A tryptophan sits on the surface of thioredoxin, just ahead of the cysteine pair with which this protein reduces disulfides. It and the surrounding loops form the target site for an antibody Fv, a pair of heavy and light variable domains.

The target sequence is: MALEITDATFEEVVLKSDKPVLVDFWAVWCGPCKMLAPVVSELSADFEGKAVIGKVDVDNNQEFASKYGIRNIPTVLVFKNGEVVGRQVGVAPKKAYEDLINEAL

The starting binder is: VH: QVQLQQSGPRLVRPSQTLSLTCAISGDSLSSSIKFVSWIRQSPSRGLEWLGRTLIGYKIRNYYAVSVKSRITVNPDTSRNQFTLQLNSVTPEDTALYYCAREIHSNYGFITIDYWGQGTLVTVSS VL: QSALTQPASVSGSPGQSITISCTGTSSDIDLLEGVSWYQQHPDKAPKVLLYDVSKRPSGVSSRFSGSKSGNTASLTISGLQAEDQADYHCSSPESIFHWVFGGGTKLTVL

All structures and binding outcomes here come from computational prediction, and none is measured. Numbering runs sequentially along each chain and follows no antibody convention. Binder residues are marked heavy or light; unmarked residues belong to the target.

At the start, light I96 and light F97 in CDR-L3 lie against a patch that includes W29, V58 and I73. Light D28 and light D30 form salt bridges with R71 and R87, respectively. Heavy R60 and heavy Y62 meet D59, and CDR-H3 rests on P32. Each mutant is made from, and compared with, the best design so far, called the template.

## Mutant 1: heavy L54→D and heavy R60→N

With heavy L54→D and heavy R60→N, interaction with the target is predicted to be essentially unaffected, and the template stays. In CDR-H2, the leucine only grazes W29 and D59, and the aspartate finds no lasting contact. The shorter asparagine gives up the arginine's hydrogen bond to N60 and hardly reaches D59, suggesting that these contacts contribute little here.

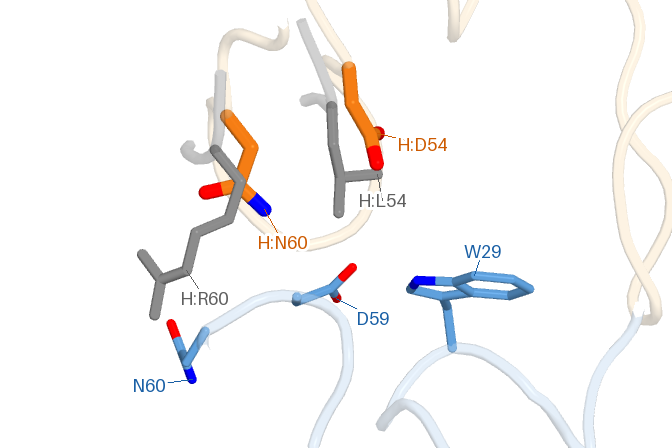
Heavy L54→D and heavy R60→N, with old side chains in gray, new ones in orange, and target W29, D59 and N60 in blue. In every panel, a dashed line is a polar contact in that particular model; a bond that most other predictions lack is treated as absent in the text.

## Mutant 2: light D28→Y

Under light D28→Y, the predicted affinity hardly moves, so the mutation is not kept. This CDR-L1 position loses its salt bridge to R71, and the tyrosine only brushes K67 and G69. The light D30 bridge to R87 also goes, but heavy L54 settles against W29 and heavy R60 pairs with the charge of D59. Gains and losses may cancel.

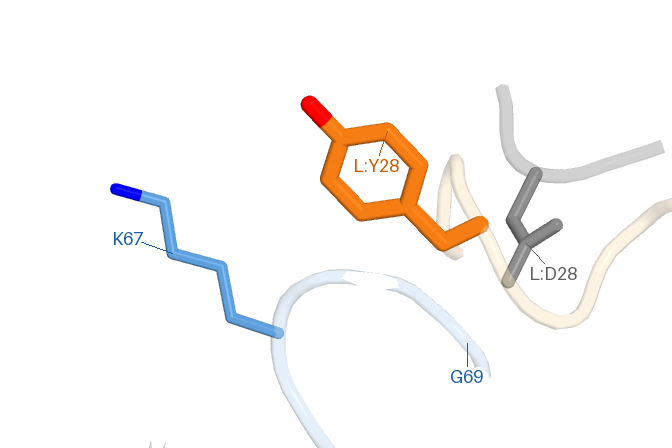
Light D28→Y near target K67 and G69, with the old binder superimposed on the new pose.

## Mutant 3: heavy R60→H and light I96→E

The mutant assessed here carries heavy R60→H and light I96→E, and its predicted binding is weaker than that of the template, which stands. The isoleucine lies against W29, R71 and I73, and the arginine against D59, but their replacements cannot be placed reliably. Putting a carboxylate in a largely nonpolar patch is a plausible cost, although the histidine may contribute.

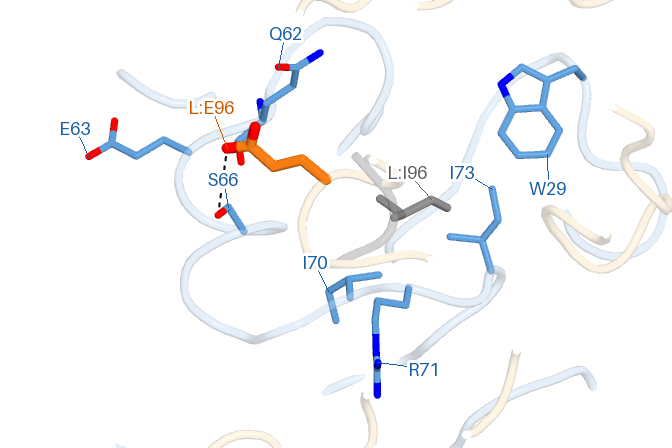
Light I96→E among target residues including W29, I70, R71 and I73.

## Mutant 4: light I96→Y

Bearing light I96→Y, the binder is expected to bind with about the same strength, and the isoleucine stays. The tyrosine exchanges contacts with W29, R71 and I73, and a backbone hydrogen bond with I70, for packing against V58 and a hydrogen bond to D59. Heavy I33 meanwhile reaches W29. A large, uncharged ring appears to be an adequate alternative.

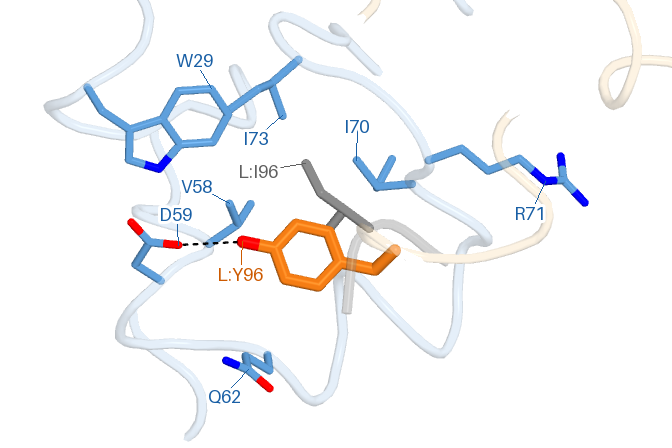
Light I96→Y with target W29, V58, D59, I70, R71 and I73.

## Mutant 5: heavy R60→S and light L31→Y

With heavy R60→S and light L31→Y, the modelled interaction is largely unaffected, and neither is retained. Serine loses the hydrogen bond to N60 and scarcely meets D59, while light position 31 only skims R71 with either side chain. The light D30 salt bridge to R87 again disappears without evident cost.

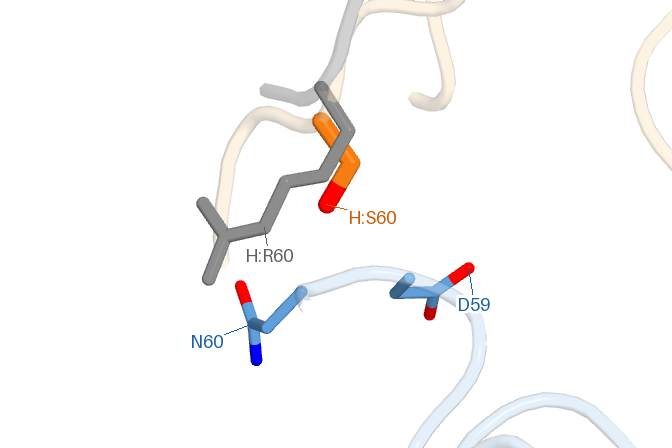
Heavy R60→S beside target D59 and N60.

## Mutant 6: heavy I110→L

Under heavy I110→L, the predicted affinity moves sharply upward, and this mutant becomes the template. The CDR-H3 isoleucine has no stable contact, whereas leucine lies against W29. The binder shifts, bringing heavy I33 and heavy L54 onto W29 and heavy H104 onto C30, while heavy N106 and heavy Y107 draw back from P32.

The two side chains are isomers, but leucine branches one carbon farther from the backbone. That shape probably fits the broad indole ring better and lets other nonpolar groups close around it.

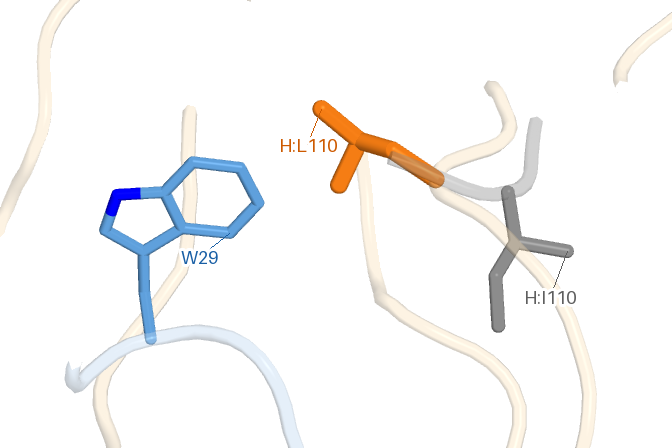
Heavy I110→L and target W29, with the old binder superimposed on the new pose.

## Mutant 7: heavy N106→D and heavy F109→Y

For heavy N106→D with heavy F109→Y, computed binding is weaker than the template's, and both are discarded. The phenylalanine spans N72, I73, V89 and G90, but tyrosine keeps only N72. Heavy position 106 stays at the fringe of P32. The added hydroxyl may suit the ring's nonpolar seat poorly, though its effect cannot be separated from that of the new charge.

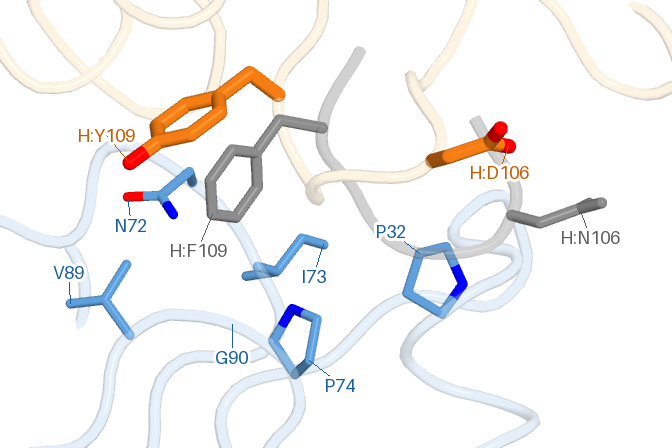
Heavy N106→D and heavy F109→Y with target P32, N72, I73, V89 and G90.

## Mutant 8: heavy S105→F

Bearing heavy S105→F, the binder holds the target with much the same predicted strength, so the serine remains. It just brushes P32, and phenylalanine finds no steady partner, while heavy H104 slips off W29. Extra hydrophobic surface seems to offer nothing where the target does not cover it.

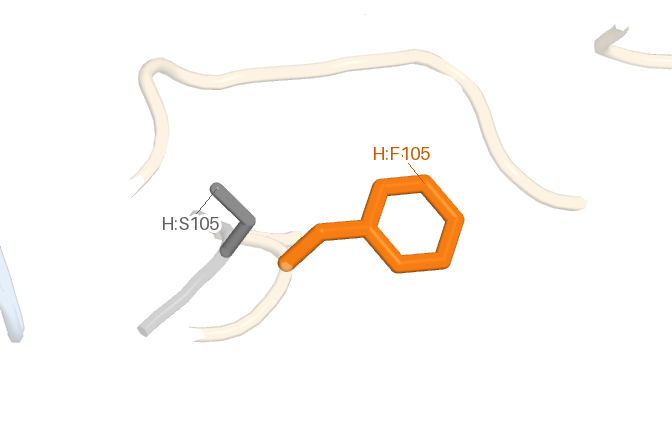
Heavy S105→F, with no target residue near enough to draw.

## Mutant 9: heavy F35→V and heavy Y107→A

With heavy F35→V and heavy Y107→A, interaction is predicted to be disfavoured, and the template is unchanged. Valine in CDR-H1 loses the phenylalanine's contact with W29. Alanine loses the tyrosine's contact with M35, although its backbone hydrogen-bonds to that of I73. Heavy F109 also leaves I73 and G90. Reduced packing is the likely cost, from either truncation or both.

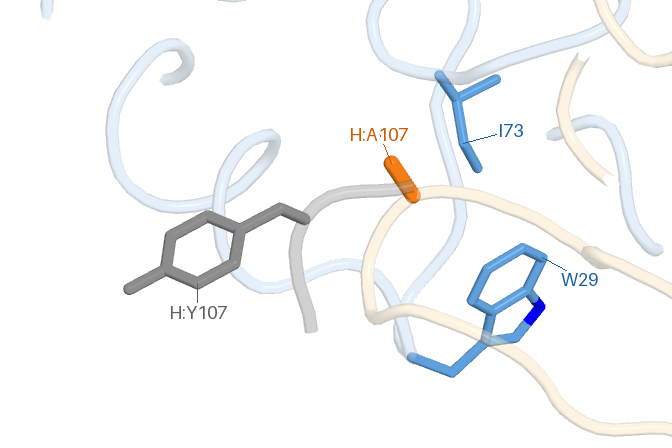
Heavy Y107→A with target W29 and I73, the old binder overlaid on the new pose.

## Mutant 10: heavy R60→N and light E33→M

Under heavy R60→N and light E33→M, the computed affinity falls steeply, and the pair is dropped. Asparagine still meets D59 and hydrogen-bonds to N60, but methionine loses the glutamate's contact with V89 and only grazes N72. The binder shifts, pulling heavy H104 from C30 and P32, and heavy Y57 from V28. Since mutant 1 tolerates heavy R60→N, suspicion falls on losing the glutamate, though the templates differ.

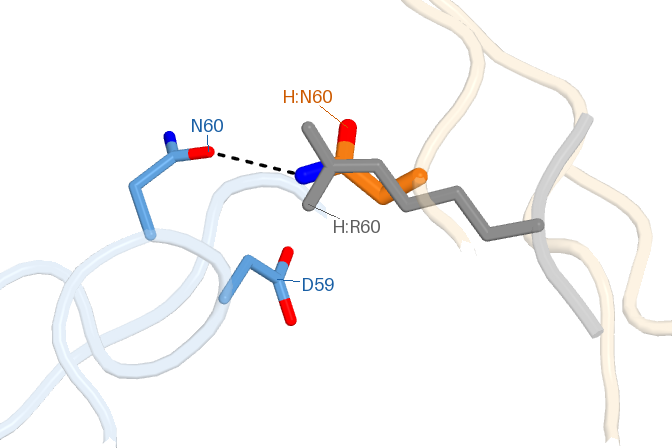
Heavy R60→N beside target D59 and N60.

## Mutant 11: heavy H104→V

Here heavy H104→V is assessed alone, and predicted binding is weaker than that of the template, which is retained. Histidine covers W29, C30 and P32, whereas valine reaches only W29. Heavy Y107 and heavy F109 lose packing too, so a short, branched side chain may be unable to seat CDR-H3 against the active site.

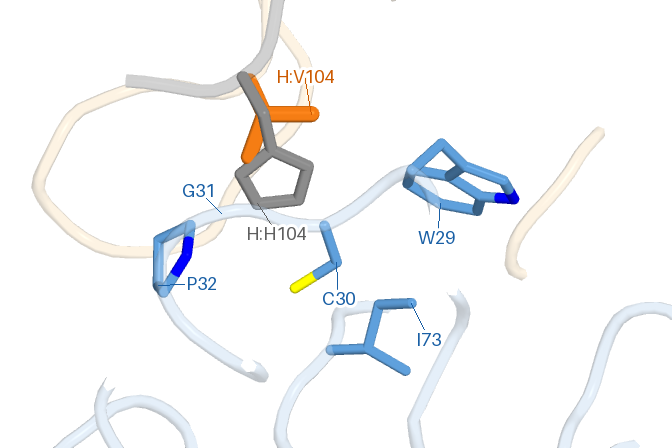
Heavy H104→V with target W29, C30, G31, P32 and I73.

## Mutant 12: heavy L110→I and light P93→L

Bearing heavy L110→I and light P93→L, the binder is predicted to bind far less strongly, and the mutant is set aside. Restoring isoleucine removes that position's contact with W29, and the pose changes. In CDR-L3, the proline's packing against R71 gives way to a backbone hydrogen bond. Given mutant 6, the reversion is the likelier cause.

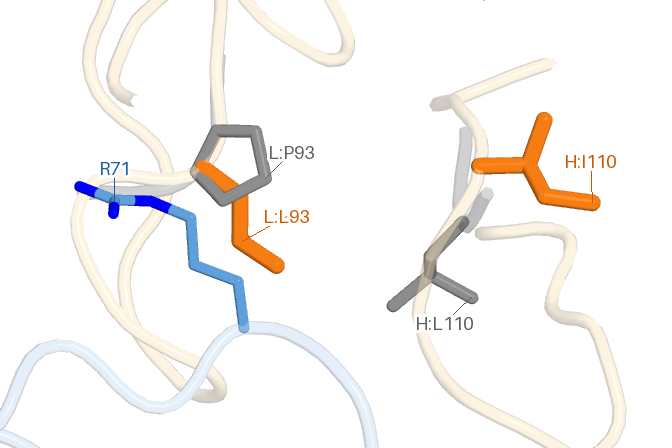
Heavy L110→I and light P93→L with target R71, the old binder overlaid on the new pose.

## Mutant 13: light P93→L and light F97→Y

With light P93→L and light F97→Y, interaction is predicted to be favoured, and both enter the template. Leucine lies against R71 as proline does. Tyrosine trades the phenylalanine's packing around W29, V58, D59 and Q62 for a hydrogen bond to D59.

Elsewhere, light E33 gains a salt bridge to R87 and a backbone hydrogen bond to N72, and heavy Y107 pairs backbones with V91. These gains may outweigh the hydrogen bonds that heavy R60 loses. Neither mutation can be credited alone, but the result supports blaming the reversion in mutant 12.

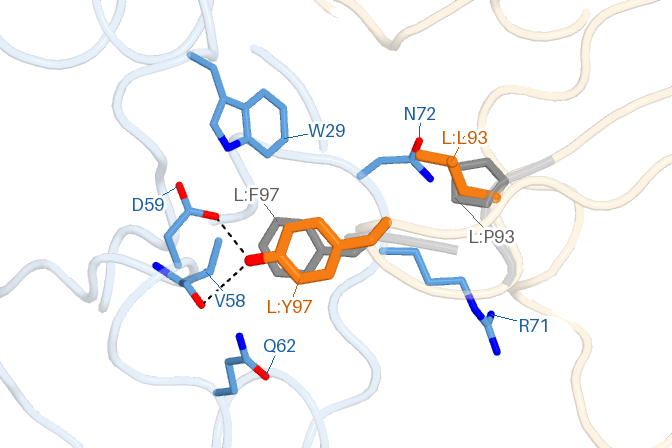
Light P93→L and light F97→Y with target W29, V58, D59, Q62, R71 and N72.

## Mutant 14: heavy H104→Q and heavy Y107→N

Under heavy H104→Q and heavy Y107→N, the modelled affinity moves upward, and both are carried forward. Glutamine leaves W29 but keeps the histidine's contacts with C30 and P32 and its hydrogen bond to the I73 backbone, offering reach and polarity that valine lacks. Asparagine retains the backbone bond with V91 while shedding the ring's packing against M35 and V91. Light D30 now rests on R87, but the contacts do not clearly explain the gain.

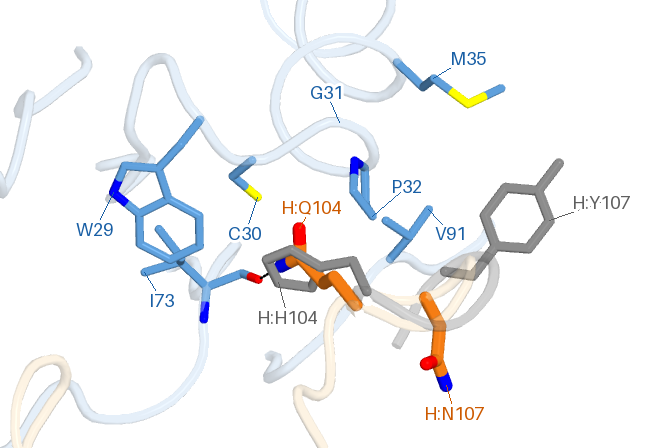
Heavy H104→Q and heavy Y107→N with target W29, C30, P32, M35, I73 and V91.

## Mutant 15: heavy R60→S and light I96→N

For heavy R60→S with light I96→N, predicted binding is far weaker than the template's, and neither is kept. Serine loses the salt bridge to D59, and asparagine abandons the isoleucine's seat among W29, V58, I70 and R71. Heavy L110 also parts from W29. Because mutant 5 tolerates the serine on an earlier template, a small polar group in this hydrophobic patch is the more probable cause.

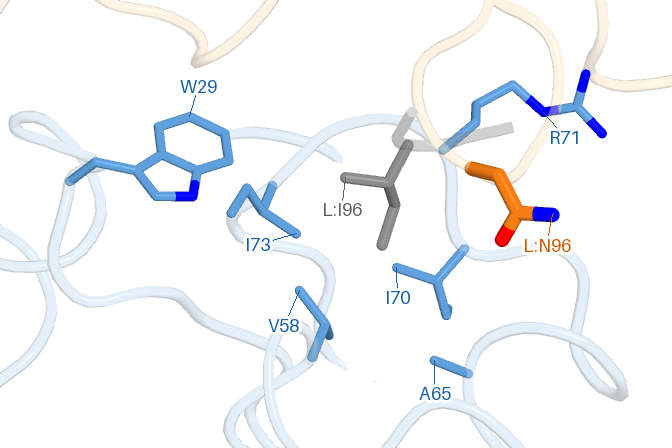
Light I96→N with target W29, V58, A65, I70, R71 and I73.

## Mutant 16: heavy N107→L

Bearing heavy N107→L, the binder has about the same expected affinity, and the asparagine stays. Leucine preserves the backbone hydrogen bond with V91 and adds packing against it, to no clear benefit. In this pose, the main chain seems to matter more than the side chain.

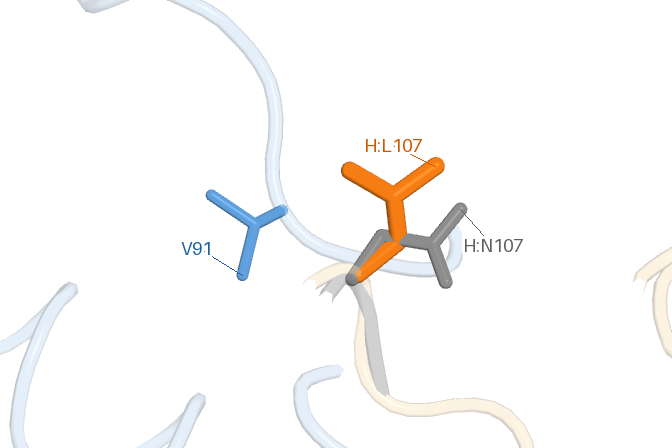
Heavy N107→L beside target V91.

## Mutant 17: heavy F109→T and light E33→W

With heavy F109→T and light E33→W, interaction is predicted to be strongly disfavoured, and the template stands. Threonine loses V89 and only skims N72. Tryptophan lies against both but forfeits the glutamate's salt bridge to R87 and backbone hydrogen bond to N72. Heavy I33 also leaves W29. The new bulk apparently cannot make up for the combined loss of ring and charge.

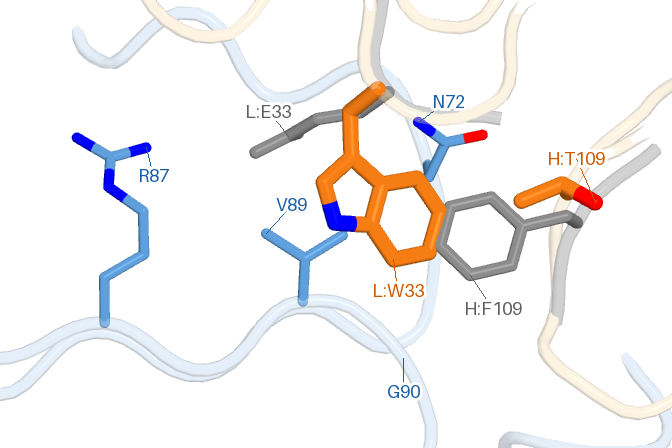
Heavy F109→T and light E33→W with target N72, R87, V89 and G90.

## The resulting design

The best design is mutant 14, with predicted binding far stronger than at the start and a confidently modelled interface. It carries heavy H104→Q, heavy Y107→N, heavy I110→L, light P93→L and light F97→Y.

Its sequence is: VH: QVQLQQSGPRLVRPSQTLSLTCAISGDSLSSSIKFVSWIRQSPSRGLEWLGRTLIGYKIRNYYAVSVKSRITVNPDTSRNQFTLQLNSVTPEDTALYYCAREIQSNNGFLTIDYWGQGTLVTVSS VL: QSALTQPASVSGSPGQSITISCTGTSSDIDLLEGVSWYQQHPDKAPKVLLYDVSKRPSGVSSRFSGSKSGNTASLTISGLQAEDQADYHCSSLESIYHWVFGGGTKLTVL

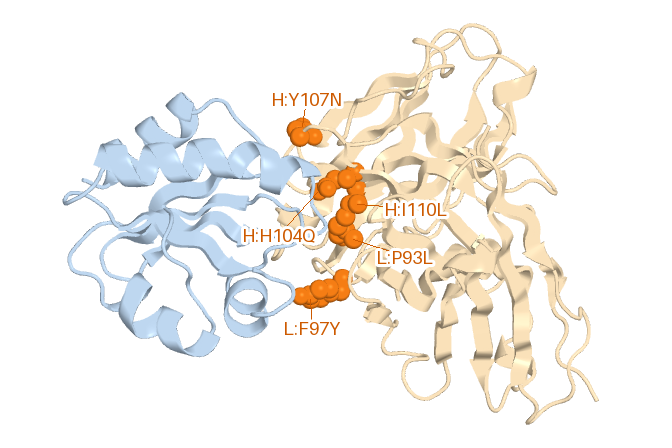
The whole final complex, with the target pale blue, the binder pale orange, and side chains that differ from the start as orange spheres.

Above all, the predictions favour a nonpolar enclosure for W29, built from heavy I33, heavy F35, heavy L54, heavy L110 and light I96. Leucine at heavy 110 is the only improvement traced to a single mutation. Light 96 appears to need a sizeable hydrophobic side chain, either isoleucine or, on the starting template, tyrosine.

Around this core, they favour glutamine or histidine at heavy 104 to reach C30, P32 and the I73 backbone, and phenylalanine at heavy 109 against N72 and V89. Heavy 107 pairs backbones with V91 and accepts varied side chains. Acidic CDR-L1 residues complement R71 and R87, with light E33 apparently the most valuable. Light L93 and light Y97 are favoured as a pair, while heavy 105 and, at least in the starting pose, heavy 60 tolerate change.

The predictions argue against isoleucine at heavy 110 and valine at heavy 104. With less certainty, because the evidence comes from paired mutations, they also argue against glutamate or asparagine at light 96, shrinking heavy F35, replacing heavy F109, and removing the charge of light E33.